# Point mutations in a minibinder against a mycobacterial anti-sigma factor antagonist

Target, an anti-sigma factor antagonist from Mycobacteriaceae: MDQRPPFPIVVGGRNNDCVISQEAIGRVVVVSVAGVLDMLTSPQLEAGIAEALQKGPSAVIIDLTDVNFLASAGMSALLAARDQVGPAIRFAVVADSPATSRPLTLVGLADVIGLHRTVSDARAAVEE

Starting binder, 70 residues: SEEEKRKKIKELLKKLSYLDEEYAEYKRTGKKIEIFKALKEYFEKTVEKDEDRELFEFLIENLKDAIENN

Modelled complex:
């Protein structure tokens, strides 16, 4: 019915450089992150995932397409997100930029979090 | 094992946390030149000899780009 994901209001400022939004596509919830993912903004990601999980999804995809800076704490938050979602729900991360996918690959997280270059590829993987 | 792989990743991310501290300091103070100087000294003292040098170099450049564009 009127079950739309919450859409946070964008607020500019130094301490709020992150926008989280989400969209359900069938039983998959895509949680999109825009801006900076670091120690100050990773709690927003955690909260967004908690909201996504309330929908009882079969899979959660974290889309980093619009992230322009991914700090070490942000990468820790993605590992924690994998654990927050748990083993019963499929999990993937979308990233394809020097600011995101390259650091994730170099630290060894790509396989752990299920890294894909596009939302389409991630959806295909989690819907098998 | 997966457990050993995750432990190694967590240790590496903790090792990288200095870069996060410098970014946070920049966001708090706006002092770009002081942060760039600190990163140069960190590279010369610590990163240049580290087995993960390529990763650190890449992340330092990403951090500099984020600072220059913000």
């Amino acid at each position: 019915m009127d079950q739309r994901p919450p859409f946070p209001i964008v607020v500019g400022g130094r301490n709020n450089d992150c926008v989280i939004s989400q969209e359900a596509i069938g039983r998959v919830v895509v949680v999109s992150v825009a801006g900076v993912l670091d120690m100050l903004t990773s709690p927003q990601l955690e909260a967004g995932i908690a909201e996504a999980l309330q929908k009882g999804p079969s899979a959660v995809i974290i889309d980093l397409t619009d992230v322009n800076f991914l700090a070490s704490a942000g990468m820790s938050a993605l590992l924690a997100a994998r654990d927050q979602v748990g083993p019963a729900i499929r999990f993937a991360v979308v990233a394809d930029s020097p600011a995101t996918s390259r650091p994730l690959t170099l630290v060894g997280l790509a396989d752990v979090i299920g890294l894909h270059r596009t939302v389409s590829d991630a959806r295909a993987a989690v819907e098998e | 094992s997966e457990e050993e792989k995750r432990k190694k990743i967590k240790e590496l991310l903790k090792k990288l946390s200095y870069l996060d501290e410098e970014y946070a300091e920049y966001k708090r103070t706006g002092k770009k030149i002081e942060i760039f100087k600190a990163l140069k000294e960190y590279f010369e003292k610590t990163v240049e000899k580290d087995e993960d040098r390529e990763l650190f170099e890449f992340l330092i450049e990403n951090l500099k780009d984020a600072i220059e564009n913000n």

The binder met the target through its first and third helices. On the target, the site included helical residues S72, M75, S76, L79, P103, L106 and V107, loop residues F69 and P98, and the charged side chains of D17, D38, D83 and R102.

Structures and binding effects alike were evaluated in silico, and none was measured. Each variant carried a mutation in the binder and was compared with the parent, the best design up to that point.

## 1. L59M

Binder L59, in helix 3, packed against target P103. The predicted interaction with the target benefited from methionine here, and L59M became the parent.

M59 kept P103 and also reached target M75. Its longer, flexible side chain probably bridged the two nonpolar residues more easily. Elsewhere, binder I9 picked up target V107, and binder E54 picked up target L106.

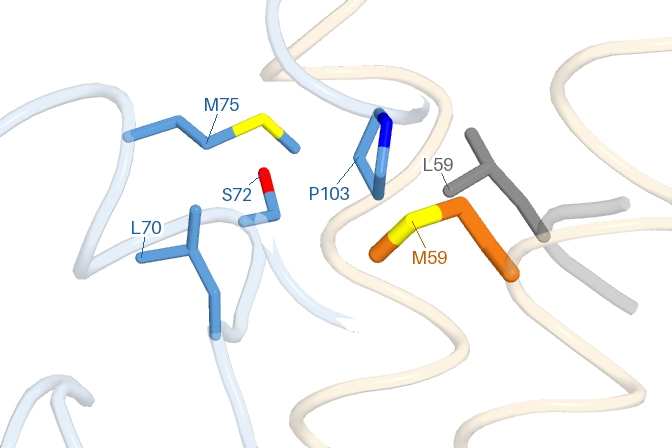
L59M beside target L70, S72, M75 and P103, with the old side chain in gray, the new one in orange and target residues in blue. Throughout, dashed lines are the polar contacts of just the one model drawn; the text counts only contacts that most of the models share.

## 2. L55E

Binder L55, in helix 3, lay against target L106 and V107. With glutamate, predicted target engagement fell far below that of the parent, which was kept.

The complex could not be modelled with confidence, so no new contacts could be assigned. A likely cause was the cost of stripping water from a carboxylate placed against two hydrocarbon side chains.

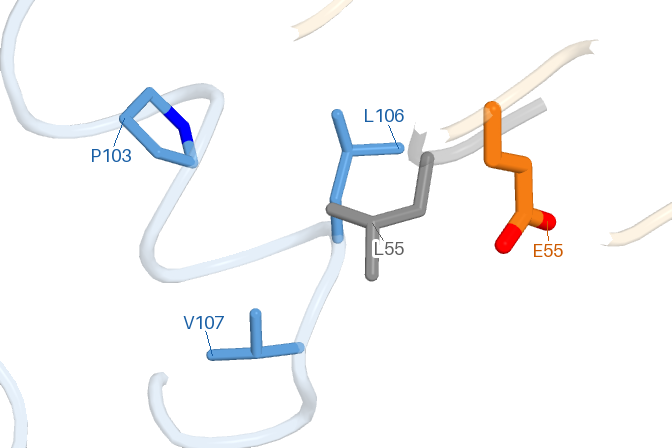
L55E shown with target P103, L106 and V107.

## 3. Y23R

In the parent, Y23 of helix 1 rested on target F69. Y23R was predicted to stabilize the complex and was carried forward alongside L59M.

R23 still packed on F69 and added a salt bridge to target D38, although binder D20 lost its packing against target A71. Arginine seemed to suit this spot because its long stem could cover the aromatic ring while its charged tip reached the acid.

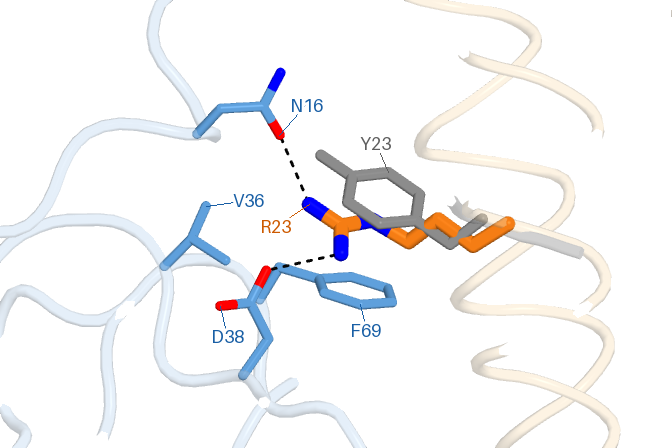
Y23R shown with target N16, V36, D38 and F69.

## 4. L12V

Binder L12, in helix 1, contacted target V107. The L12V variant was expected to bind no differently, and the parent stayed.

Valine maintained the V107 contact, and binder L55 gained one with target P103. The extra length of leucine apparently contributed little.

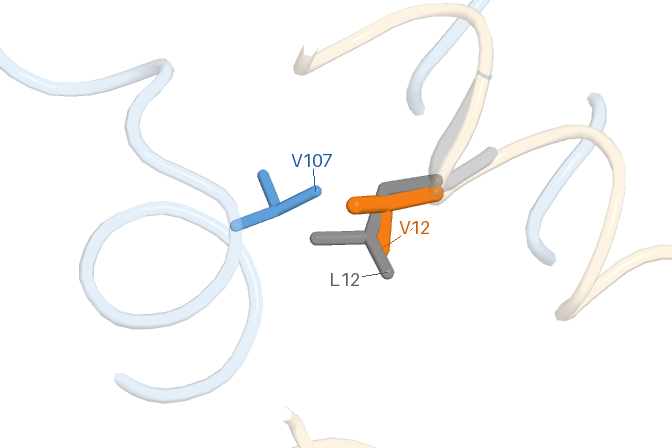
L12V shown with target V107.

## 5. F58H

Binder F58, in helix 3, packed against target P98, R102 and P103. Histidine improved the modelled interaction, and F58H joined L59M and Y23R in the parent.

H58 retained those neighbors, touched target L106 and formed a hydrogen bond to the backbone of target P98. The gain plausibly came from keeping a flat ring for packing while supplying a polar nitrogen that phenylalanine lacks.

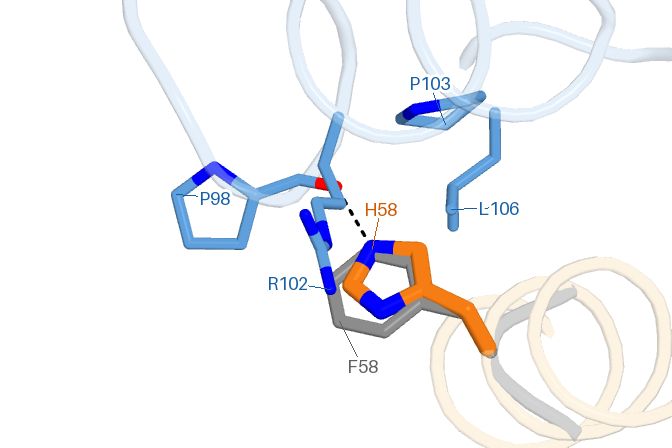
F58H shown with target P98, R102, P103 and L106.

## 6. L16I

Binder L16, in helix 1, only grazed target S72 and M75. L16I sharply reduced predicted target engagement and was dropped.

I16 packed against S72, so the contacts did not explain the loss. Isoleucine branches close to the backbone, which may have disturbed the helix or its fit within the binder.

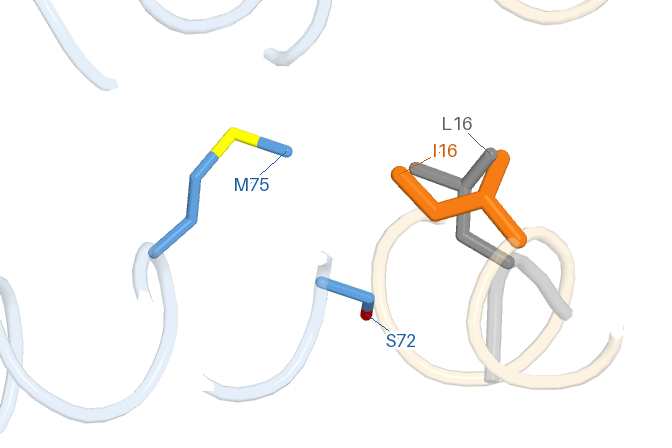
L16I shown with target S72 and M75.

## 7. L63I

Binder L63, in helix 3, sat against target F69. The computed complex was destabilized by L63I, and leucine was retained.

I63 still contacted F69. With the same partner and the same side-chain size, the difference presumably lay in shape or in isoleucine's weaker preference for a helix.

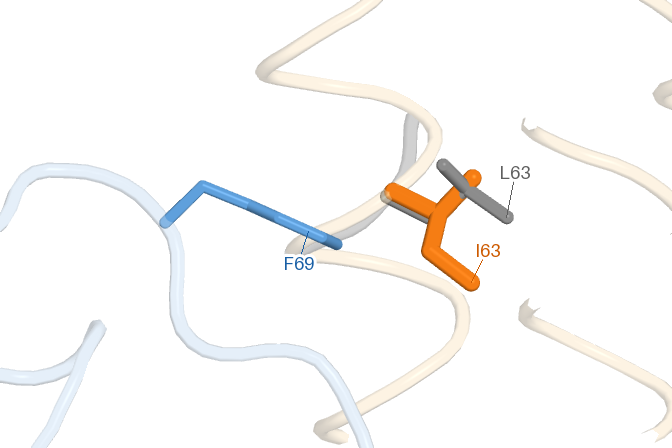
L63I shown with target F69.

## 8. L55I

This variant placed isoleucine at binder position 55, where leucine covered target L106 and V107. The interface was predicted to bind worse, and the parent was kept.

I55 held both contacts and added target P103, but binder I9 and L13 both lost target V107. The altered branching may have shifted how helix 1 sat on that valine. Together with L55E, this suggested that shape mattered here as well as nonpolar character.

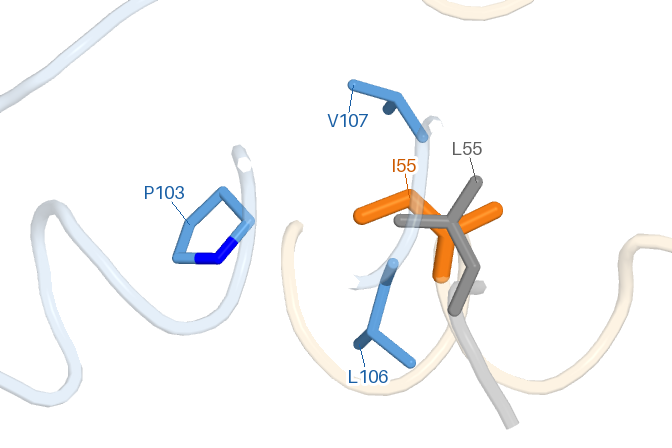
L55I shown with target P103, L106 and V107.

## 9. S17A

Binder S17, in helix 1, made only marginal contact with target S72. The predicted interaction suffered with alanine, and S17A was set aside.

A17 was just as peripheral, leaving no clear explanation in the contacts. The serine hydroxyl may have had some small polar role.

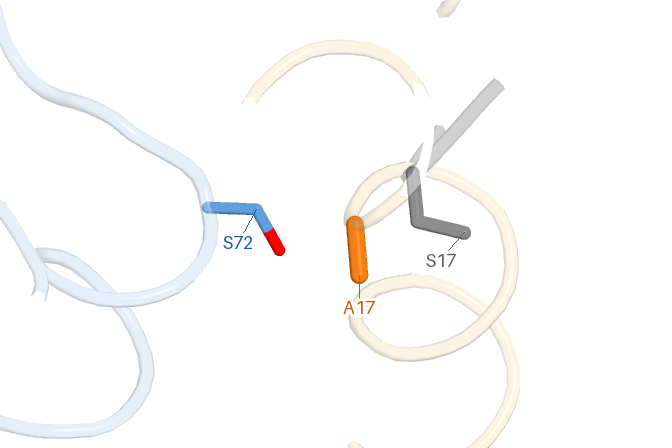
S17A shown with target S72.

## 10. R23Q

Binder R23 paired with target D38 and packed against target F69. With glutamine, modelled engagement dropped far below the parent's, so arginine remained.

Q23 preserved the F69 contact but lost the salt bridge, pointing to the value of the charge. That was probably not the whole story, since uncharged tyrosine had served in earlier parents; glutamine also offered less packing surface than either residue.

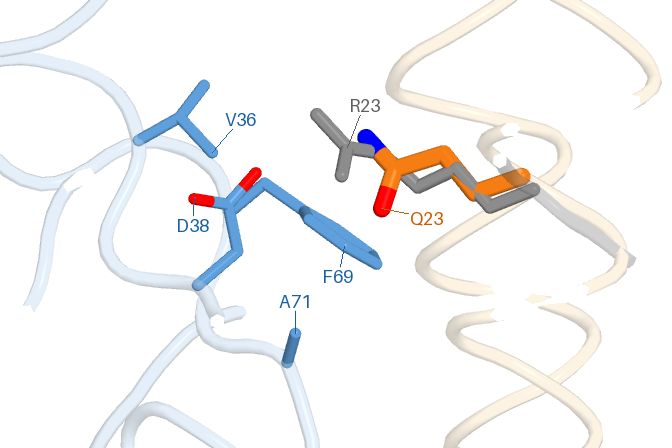
R23Q shown with target V36, D38, F69 and A71.

## 11. N62D

Binder N62, in helix 3, formed a hydrogen bond to the backbone of target P98. N62D was predicted to destabilize the complex severely and was not adopted.

D62 lost that bond and packed against target F69 instead. Binder L13 gained packing on target S72, while binder I9 lost target V107. Proline's backbone offers only a carbonyl acceptor, so replacing an amide donor with a negative carboxylate likely turned a match into a repulsion.

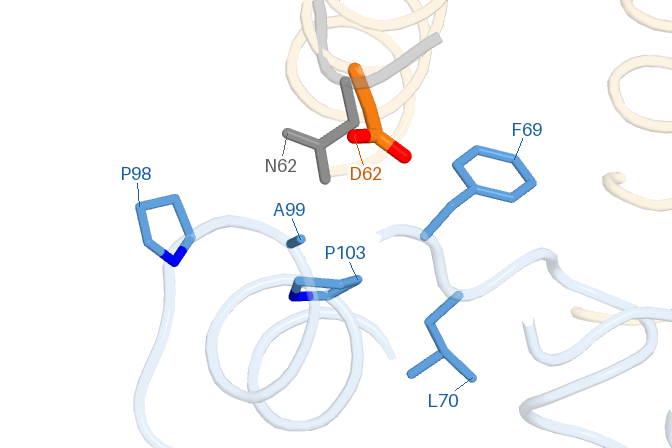
N62D shown with target F69, L70, P98, A99 and P103.

## 12. R23S

Serine replaced binder R23, the partner of target D38 and F69. This variant was expected to bind much worse, and the parent stood.

S23 made no salt bridge and hardly reached F69. As with glutamine, a smaller, neutral side chain seemed unable to do both of arginine's jobs.

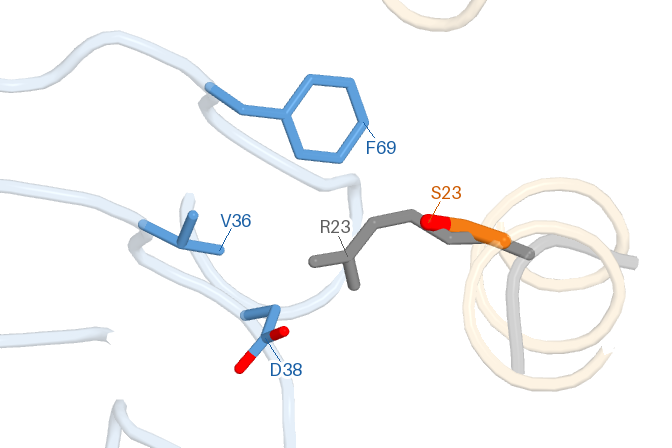
R23S shown with target V36, D38 and F69.

## 13. L12R

Arginine replaced binder L12, which packed against target V107. The computed interaction was essentially unaffected, and leucine stayed.

R12 packed on V107 and hydrogen-bonded to its backbone, while binder I9 lost contact with that valine. These changes may have offset each other. Along with L12V, the result suggested a tolerant position.

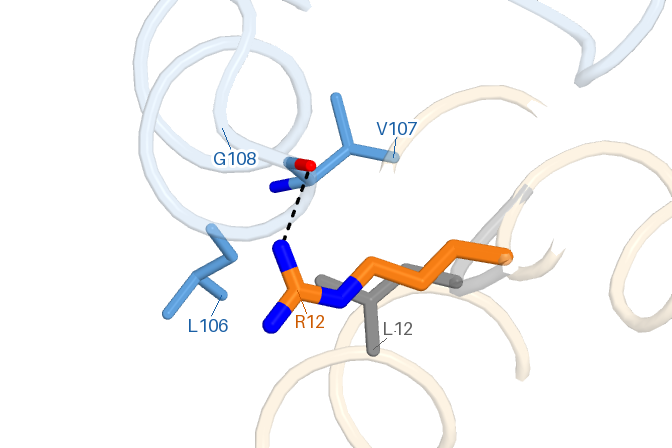
L12R shown with target L106, V107 and G108.

## 14. S17G

Glycine replaced binder S17, which lightly brushed target S72. Predicted engagement was greatly reduced, and serine was kept.

G17 also only brushed S72, so the contacts again gave no answer. Both alanine and glycine removed the hydroxyl, and glycine's flexibility may additionally have loosened helix 1, which would account for the larger loss.

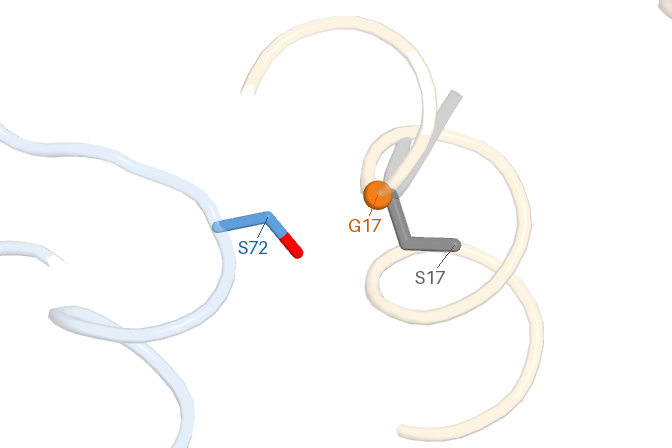
S17G shown with target S72.

## 15. R6I

Binder R6, early in helix 1, formed a salt bridge with target D83. R6I left the predicted stability of the complex about the same and was not carried forward.

I6 gave up the bridge and packed against target V112, while binder E2 formed a new salt bridge with target R82. The new contacts may have compensated for the lost one.

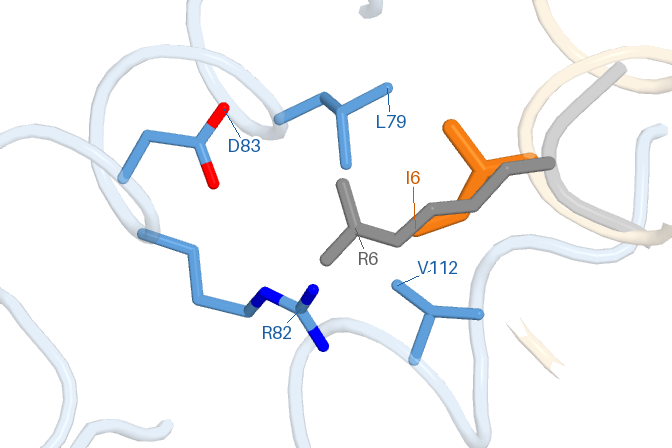
R6I shown with target L79, R82, D83 and V112.

## 16. L16A

Alanine replaced binder L16, at the fringe of target S72 and M75. The variant was predicted to bind worse, and the parent was retained.

A16 scarcely touched S72, and binder M59 exchanged target P103 for target S72. Leucine may have helped hold neighboring side chains in place. Such a supporting role would fit the losses from both shrinking it and changing its branching.

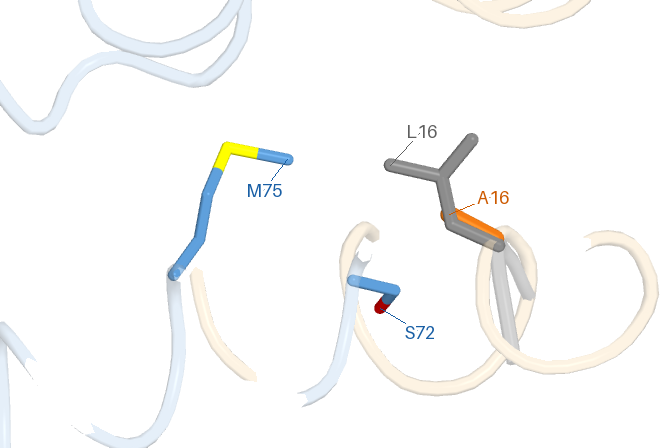
L16A shown with target S72 and M75.

## 17. K27N

In the parent, K27 of helix 1 made a salt bridge with target D17. The modelled interaction was little affected by asparagine, and the parent did not change.

N27 had no persistent contact with the target. The bridge therefore appeared dispensable, as ion pairs exposed to water often are.

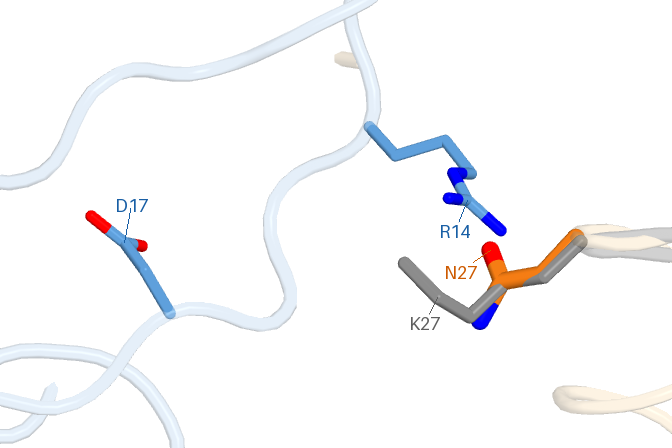
K27N shown with target R14 and D17.

## 18. K27F

Phenylalanine replaced binder K27, the partner of target D17. Expected engagement was far lower than the parent's, and lysine was kept.

F27 packed against target N15. Losing the salt bridge was unlikely to explain the drop, because K27N had lost it at no evident cost. More plausibly, a bulky nonpolar ring fitted poorly against this polar stretch of the target.

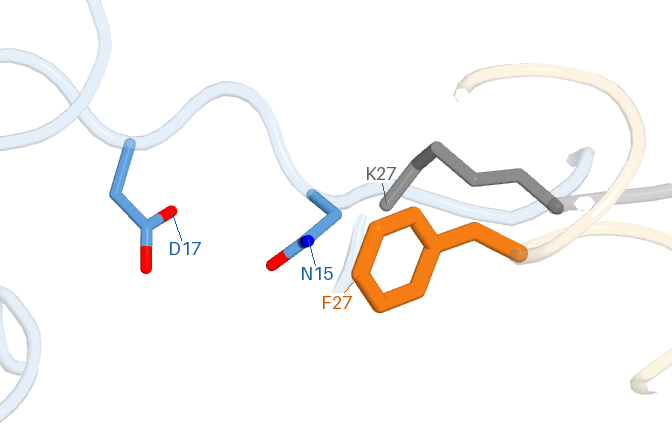
K27F shown with target N15 and D17.

## The resulting design

The best design was the variant from step 5, Y23R+F58H+L59M. Its interface was modelled with confidence, and it was predicted to bind far better than the starting binder.

Final sequence: SEEEKRKKIKELLKKLSYLDEERAEYKRTGKKIEIFKALKEYFEKTVEKDEDRELFEHMIENLKDAIENN

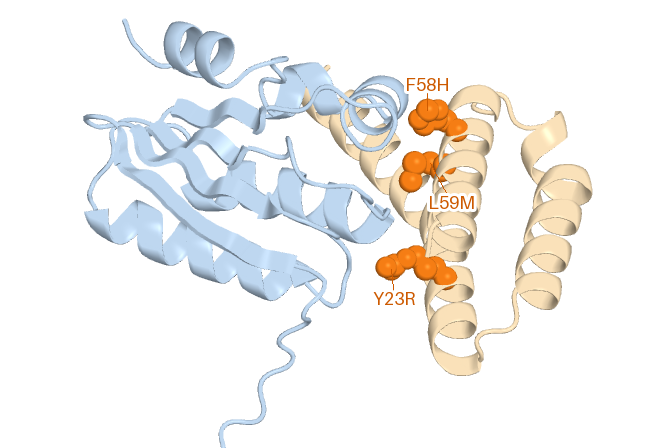
The whole final complex, with the target in pale blue, the binder in pale orange and the side chains of Y23R+F58H+L59M as orange spheres.

## What the predictions favored against this target

The predictions favored nonpolar side chains of particular shapes along helix 3: binder L55 on target L106 and V107, M59 spanning target M75 and P103, and L63 on target F69. Isoleucine was disfavored at both 55 and 63, and glutamate strongly so at 55. From helix 1, binder I9 and L13 shared target V107, and D20 hydrogen-bonded to the backbone of target S72 and A73, though these three binder positions were never mutated.

Polar groups were favored where they met a specific partner. Binder position 23 did best with arginine, long enough to cover target F69 and charged to pair with target D38; glutamine and serine were far poorer. The backbone of target P98 was best served by hydrogen-bond donors, binder H58 and N62, and aspartate at 62 was one to avoid.

Binder L16 and S17 were best left alone despite their slight contact with the target. There was more freedom at binder position 12, which accepted valine or arginine, and at 6, which accepted isoleucine. Position 27 could give up its charge for a small polar side chain, but the predictions weighed heavily against a bulky phenylalanine there.